Client: A glutamate at the end of a helix, with two nanobody loops gathered around it, marks this site on an endonuclease domain-containing protein from Gordonia.

The target sequence is: MRRRSFPSEDLTEVRGIPTTALPLTILAAAGELDDGLAIMDRALQTRKVSLHELRAALDRNSGAIGMLHARRLLAAAEDLSESELERKFVRFLRRHRITGWQQQVYVGHRRIDFVWPAERIAVSLHGWAFHHVHDRWEGDQETTNMLVGLGWLPLIFTWKRLEFEPDGVRSELCAAIELRQ

The starting nanobody is: QVQLVESGGGVVQPGRSLRLSCAASGSISRIVVMGWYRQAPGKQRELVASIFIRSGGTNYADSVKGRFTISRDNSKNTMYLQMNSLKPEDTAVYYCYAKRVLSVDDPDVGFEDYWGQGTQVTVSS

Predicted complex (target, then binder):
Amino acid sequence: MRRRSFPSEDLTEVRGIPTTALPLTILAAAGELDDGLAIMDRALQTRKVSLHELRAALDRNSGAIGMLHARRLLAAAEDLSESELERKFVRFLRRHRITGWQQQVYVGHRRIDFVWPAERIAVSLHGWAFHHVHDRWEGDQETTNMLVGLGWLPLIFTWKRLEFEPDGVRSELCAAIELRQ
Amino acid sequence: QVQLVESGGGVVQPGRSLRLSCAASGSISRIVVMGWYRQAPGKQRELVASIFIRSGGTNYADSVKGRFTISRDNSKNTMYLQMNSLKPEDTAVYYCYAKRVLSVDDPDVGFEDYWGQGTQVTVSS
């Protein structure tokens, strides 16, 4: 076990007394409480912290015992690189023997993560269920409207659903494919 | 509400040891961090050590590293500070501290800070 000091960035003053700052407090809550994911999502949604601030606090405290669960939850909250999330979805498609798809295909003027050209299904992947969907709201609405106007069925799946609700994702995707055959 | 009650302070000679205790009671299920602060006369209250409740991760002020050890006993809801190799500059009132996180059902994501009454530690020859 390593003995550690808090970096000055992880302290704030409450009535002149340095206490743990909000980013580190959110990470601690995420690791310590059963509803830690919901606490982190709410803090991000209300803009009390940013993903950058949470990542920076985690990195400053990377050797601290007790940050493992917070690290996993933060990774789930971060937008995975496009390639990592796409690789996860490819593994999912192959595991369930779902075929007929292509990656990174333009439909109209927008590049779509996964398409089923025969069925005219367009799947967009998002790295975090709540925060990243919110931050990209306007762009996603424009893409969805364009796809519908071109006769495509748009679907959005999140990393969170792929990780924790894979059977639901499979059922929705397979139902869409069957309906359009 | 959280109540924090410190004990174990006293007068000791330099180089000796003391163990402080802090018993927590009340609405303690959502406490995520506990710790010890100290305030010497004429100085601001400063963090000495902290511990994450579930995971047990610890942090220490540079001035006490290697001499002080924070720990806790979940079955008794009690936190401890073992203070070894005490120095005159460790003389202070020591306060127990807890940070409780509010539920997401509350309108704001927030937390509450709780303080004990303090216990005096005096290190003198």

Consultant: That is target Glu32, met by the binder's CDR1 and CDR2. CDR3 reaches across neighboring helices, while the framework lies against the target's N-terminal stretch. Numbering runs sequentially along each chain, without an antibody scheme. Every structure and change in binding here is computed rather than measured.

Client: Take p.Phe52Trp in CDR2. The phenylalanine rests against target Ala28 and Met67.

Consultant: The variant is predicted to bind more tightly and becomes the baseline. Tryptophan keeps target Ala28 and trades Met67 for Ala29 and Glu32. Its broader ring probably covers more of the helix, where small alanines leave room.

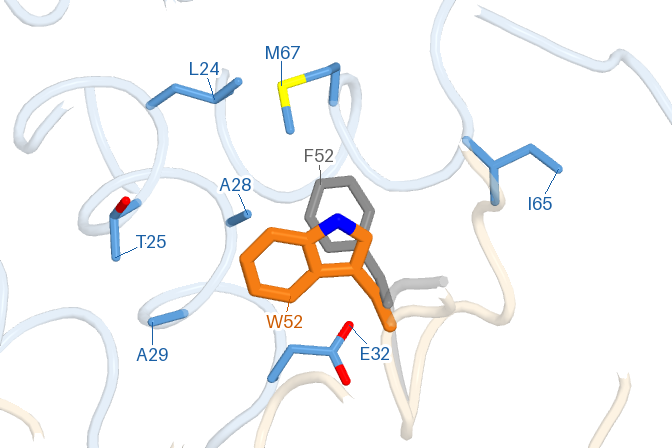
The p.Phe52Trp swap near target Ala28, Ala29 and Glu32, with the old side chain gray, the new one orange and target residues blue. Here and below, any dashes link polar atoms that lie close in one sampled model; the description keeps to bonds found in a majority of the models.

Client: What about p.Tyr97Glu, at the base of CDR3? The tyrosine now only grazes target Thr19.

Consultant: It ranks lower. Glutamate also just brushes that threonine, but the pose shifts and binder Tyr37 loses its hydrogen bond to the backbone of target Pro18. The ring may help seat the binder in a way a charged group cannot.

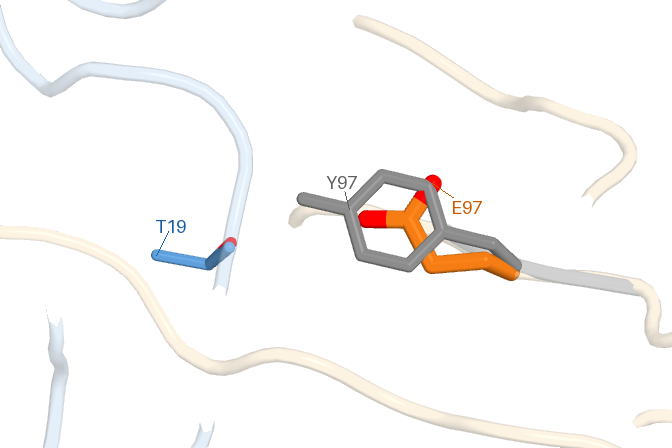
The p.Tyr97Glu swap beside target Thr19, with the old binder laid onto the new pose.

Client: And p.Trp52Leu + p.Ile53Leu + p.Tyr97Phe? Trp52 covers target Ala28, Ala29 and Glu32, Ile53 hydrogen-bonds to Glu32 through its backbone, and Tyr97 skims Thr19.

Consultant: This underperforms badly in silico, and no reliable pose emerges. Losing the large ring is a plausible cause, but the three swaps cannot be judged separately.

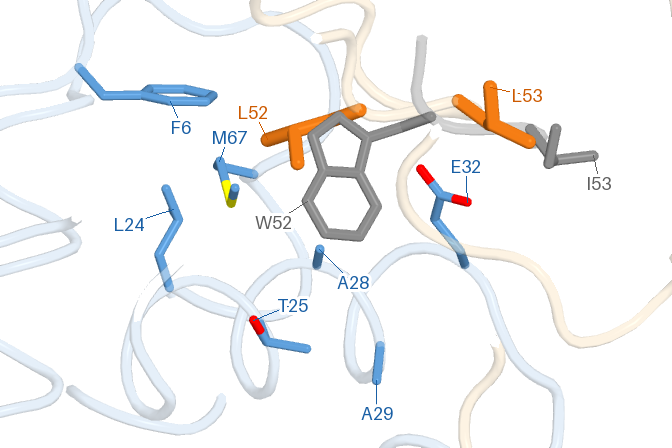
The p.Trp52Leu and p.Ile53Leu swaps near target Ala28, Ala29 and Glu32.

Client: In CDR1, Arg30 forms a salt bridge with target Asp35. How does p.Arg30Lys fare?

Consultant: Predicted affinity is essentially unchanged, so arginine stays. Lysine makes the same salt bridge, suggesting that either positive side chain serves.

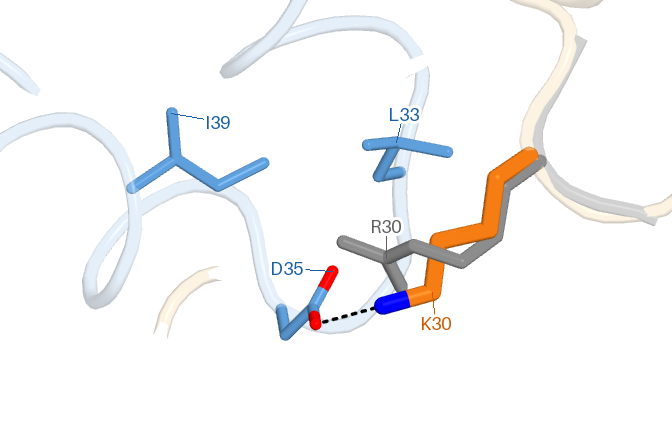
The p.Arg30Lys swap beside target Leu33, Asp35 and Ile39.

Client: CDR2's Ser55 hydrogen-bonds to target Glu32 through both backbone and side chain. What does p.Ser55Arg do?

Consultant: Predicted affinity decreases. Arginine keeps the backbone bond, reaches target Gly66 and hydrogen-bonds to His69 and the Gly31 backbone, but the side-chain bond to Glu32 disappears. Serine's short, well-placed hydroxyl may be worth more than those flexible contacts.

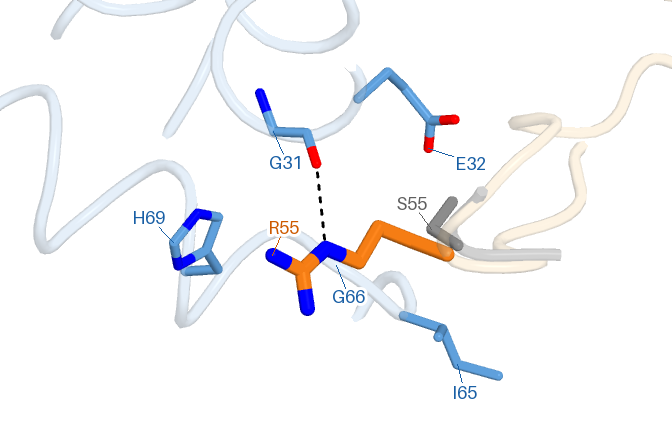
The p.Ser55Arg swap among target Gly31, Glu32, Gly66 and His69.

Client: Further along CDR2, Thr58 leans on target Met1. What happens with p.Thr58Tyr?

Consultant: The variant is predicted to bind more weakly. Tyrosine still meets only that methionine, while binder Ile53 loses its bond to target Glu32 and binder Val32 leaves target Ala29. The extra bulk may unsettle the neighboring loops.

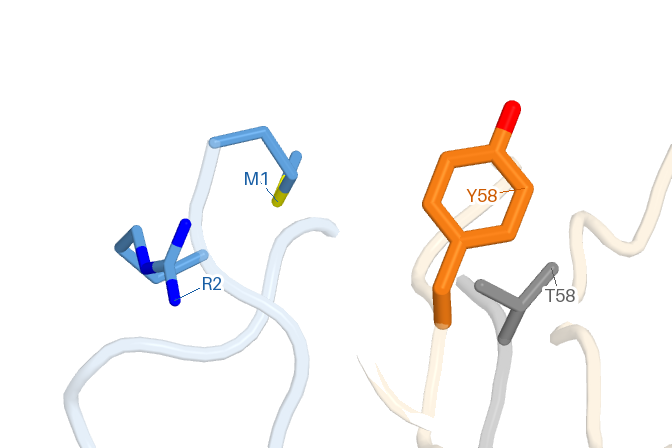
The p.Thr58Tyr swap beside target Met1 and Arg2.

Client: Consider p.Gly56Tyr, where the glycine has only a glancing contact with target Met1.

Consultant: It underperforms in silico. The ring finds no lasting partner on the target. Glycine permits backbone angles that other residues resist, so the CDR2 turn may be strained for nothing in return.

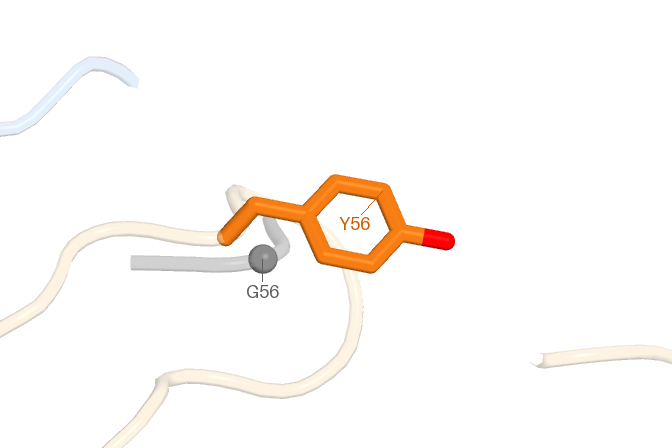
The p.Gly56Tyr swap, with no target residue close enough to draw.

Client: Binder Val32 in CDR1 nestles against target Ala29, Glu32 and Leu33. How about p.Val32Ile?

Consultant: That ranks higher and is carried forward. Isoleucine keeps the same partners, and its extra carbon probably fills this largely nonpolar spot more snugly. Binder Trp52 also picks up target Phe6.

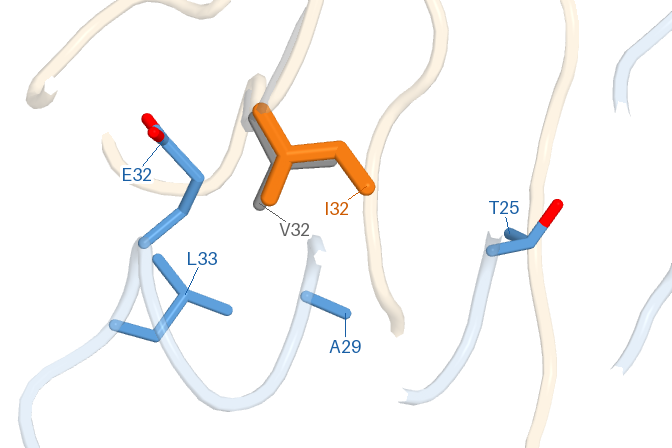
The p.Val32Ile swap against target Ala29, Glu32 and Leu33.

Client: In CDR3, Val104 sits on target Ala38 and Ile39. What comes of p.Val104Arg?

Consultant: Predicted affinity increases, making this the baseline. Arginine leaves those residues and lies against target Asp35. Longer reach or a favorable charge could help, though no salt bridge appears in this model.

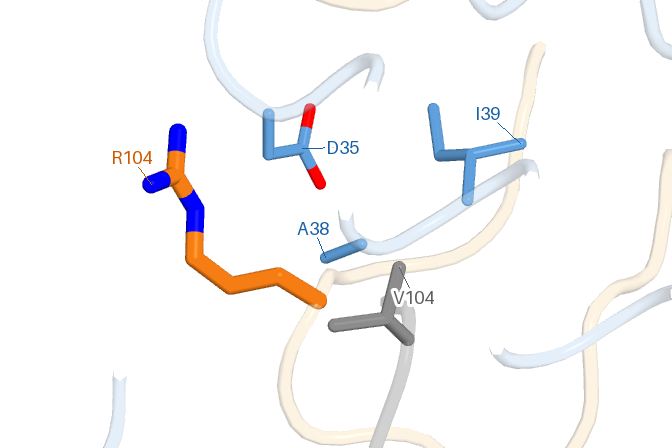
The p.Val104Arg swap near target Asp35, Ala38 and Ile39.

Client: Nearby, the backbone of binder Pro107 hydrogen-bonds to target Arg42. What about p.Pro107Tyr?

Consultant: The variant ranks about level, so the baseline keeps proline. Tyrosine lacks that bond and only brushes target Arg42 and Thr46. The position seems tolerant of a ring without gaining from it.

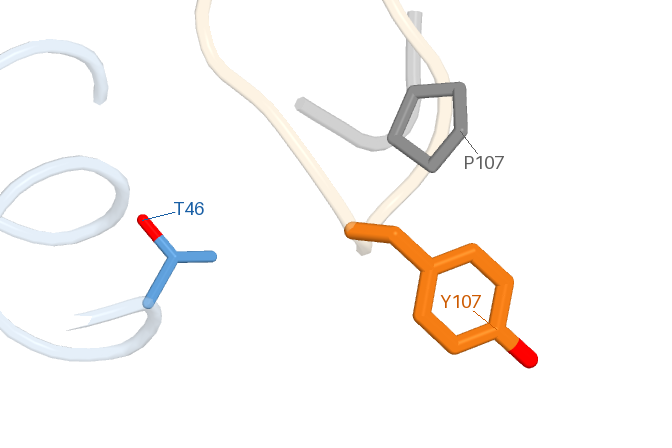
The p.Pro107Tyr swap near target Thr46.

Client: And p.Ser29Phe in CDR1, where the serine scarcely reaches target Leu33?

Consultant: Predicted binding holds steady, and serine stays. Phenylalanine is just as marginal against that leucine, so it probably buries little surface.

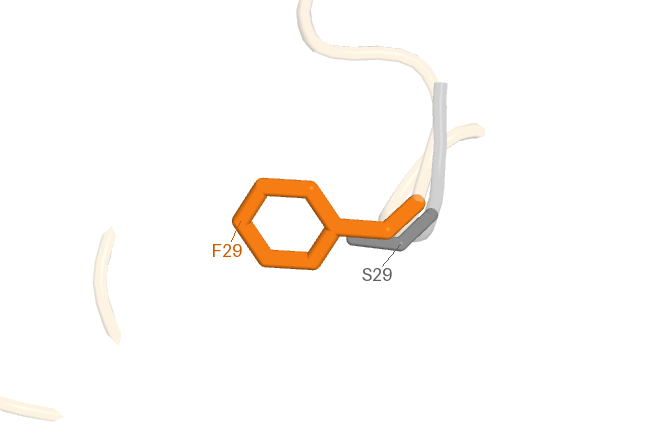
The p.Ser29Phe swap, with no target residue near enough to show.

Client: Take p.Lys99Arg + p.Pro107Asp + p.Phe111Tyr in CDR3. Lys99 touches target Thr25, Pro107 bonds to Arg42, and Phe111 lies across Leu22, Thr25 and Ile26.

Consultant: Together they rank lower. Arg99 hydrogen-bonds to target Thr19, Thr20 and Thr25, but Asp107 has no stable contact and Tyr111 retains only Leu22. The new polar bonds may not repay the lost packing, though no single swap can be blamed.

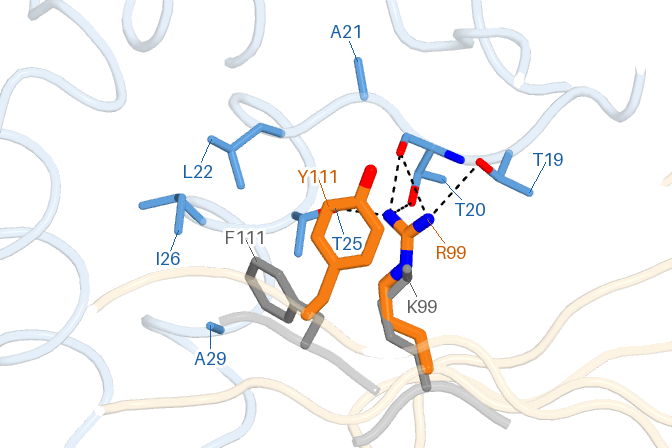
The p.Phe111Tyr and p.Lys99Arg swaps near target Thr19, Thr20, Leu22, Thr25 and Ile26.

Client: Binder Trp52 currently spans target Phe6 and Ala28. What does p.Trp52Asn do?

Consultant: Predicted affinity decreases sharply. Asparagine gives up both partners and touches only target Glu32. A small polar group probably leaves this nonpolar patch uncovered, and here the swap acts alone.

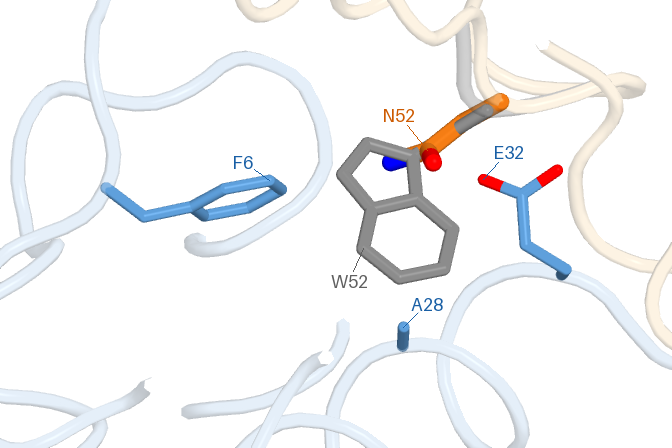
The p.Trp52Asn swap near target Phe6, Ala28 and Glu32.

Client: What of p.Trp52Arg + p.Arg54Lys + p.Gly57Ser? Trp52 has those same partners, Arg54 contacts target Glu32 and forms a salt bridge with Asp34, and Gly57 grazes Ile65.

Consultant: This is predicted to bind far more weakly. Arg52 meets only target Glu32, Lys54 keeps Glu32 but loses the salt bridge, and Ser57 skims Ala64 and Ile65. The result fits a need for an aromatic ring at binder position 52, although the other swaps may contribute.

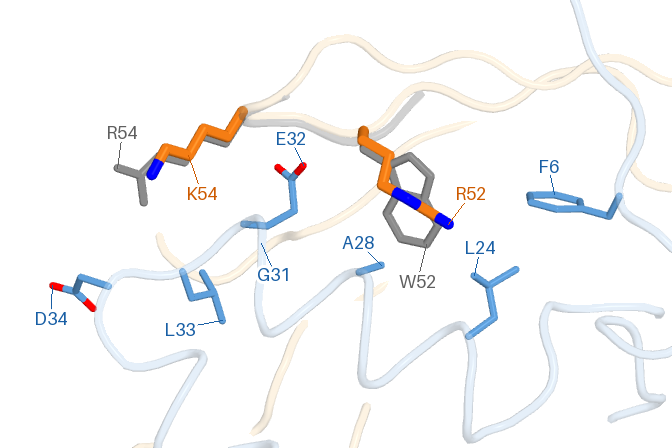
The p.Trp52Arg and p.Arg54Lys swaps near target Phe6, Ala28, Glu32 and Asp34.

Client: Consider p.Val33Gln + p.Arg104Leu + p.Pro107Tyr. Binder Val33 in CDR1 has no regular target contact, Arg104 lies against target Asp35, and Pro107 bonds to Arg42.

Consultant: The combination outperforms the baseline in silico, and all three swaps are kept. Gln33 lightly touches target Phe6 and Thr20, Leu104 returns to Ala38 and Ile39, and Tyr107 brushes Arg42 and Thr46. Binder Trp52 also gains target Thr20. Tyr107 made no difference alone, which points toward the other two without separating them. Leucine may cover the nonpolar patch more fully than the original valine.

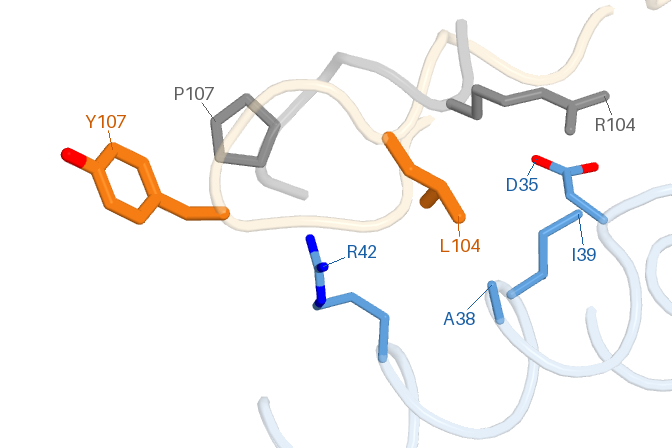
The p.Arg104Leu and p.Pro107Tyr swaps near target Asp35, Ala38, Ile39 and Arg42.

Client: And p.Ile32Arg? The binder's isoleucine sits against target Ala29, Glu32 and Leu33.

Consultant: It ranks far lower, with no trustworthy pose to inspect. Despite the nearby glutamate, a long charged side chain probably cannot fit a spot that suits valine and isoleucine.

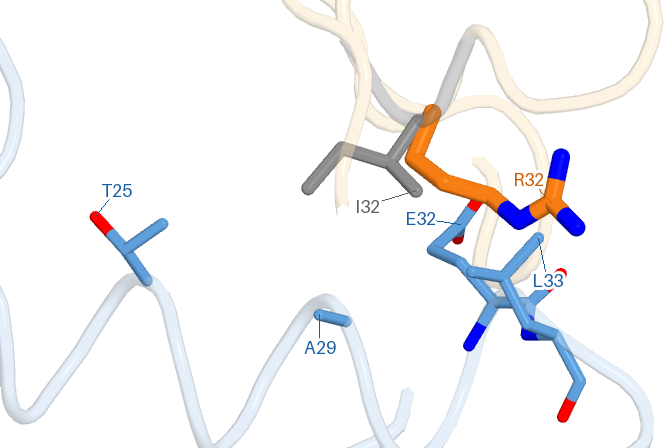
The p.Ile32Arg swap, laid onto the earlier design's pose, near target Ala29, Glu32 and Leu33.

Client: Which design comes out best overall?

Consultant: The one carrying p.Val32Ile + p.Val33Gln + p.Phe52Trp + p.Val104Leu + p.Pro107Tyr. It ranks far above the start, with a confidently predicted interface.

Its sequence is: QVQLVESGGGVVQPGRSLRLSCAASGSISRIIQMGWYRQAPGKQRELVASIWIRSGGTNYADSVKGRFTISRDNSKNTMYLQMNSLKPEDTAVYYCYAKRVLSLDDYDVGFEDYWGQGTQVTVSS

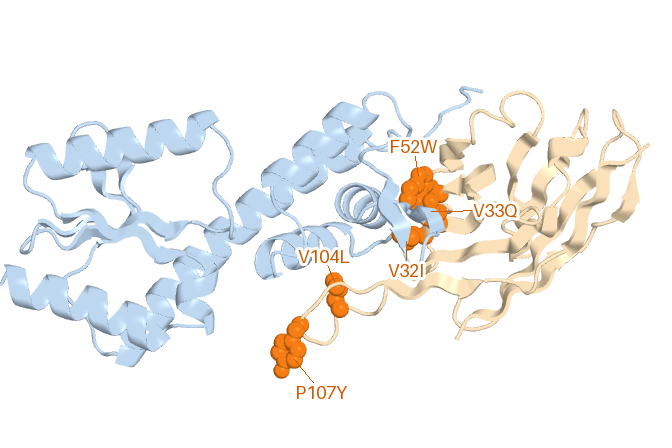
The whole final complex, with the target pale blue, the binder pale orange and side chains that differ from the start as orange spheres.

Client: So what does this target want from a binder?

Consultant: The predictions favor close nonpolar packing on the helix leading to target Glu32: tryptophan at binder position 52, over target Ala28 and Phe6, and isoleucine at 32, against target Ala29 and Leu33. Binder position 104 does well with arginine or, alongside other swaps, leucine. Binder Phe111 covers target Leu22, Thr25 and Ile26, though it is never varied alone.

Around that core, they favor keeping binder Ser55 bonded to target Glu32. The best design also retains positive residues at binder positions 30 and 54, facing target Asp35 and Asp34, and untested framework contacts with target Arg3 to Phe6, Ile17 and Pro18.

They disfavor small polar or charged replacements at binder position 52, arginine at 32 or 55, glutamate at 97 and tyrosine at 56 or 58. Rings at the fringe, at 29 or 107, bring no predicted gain by themselves.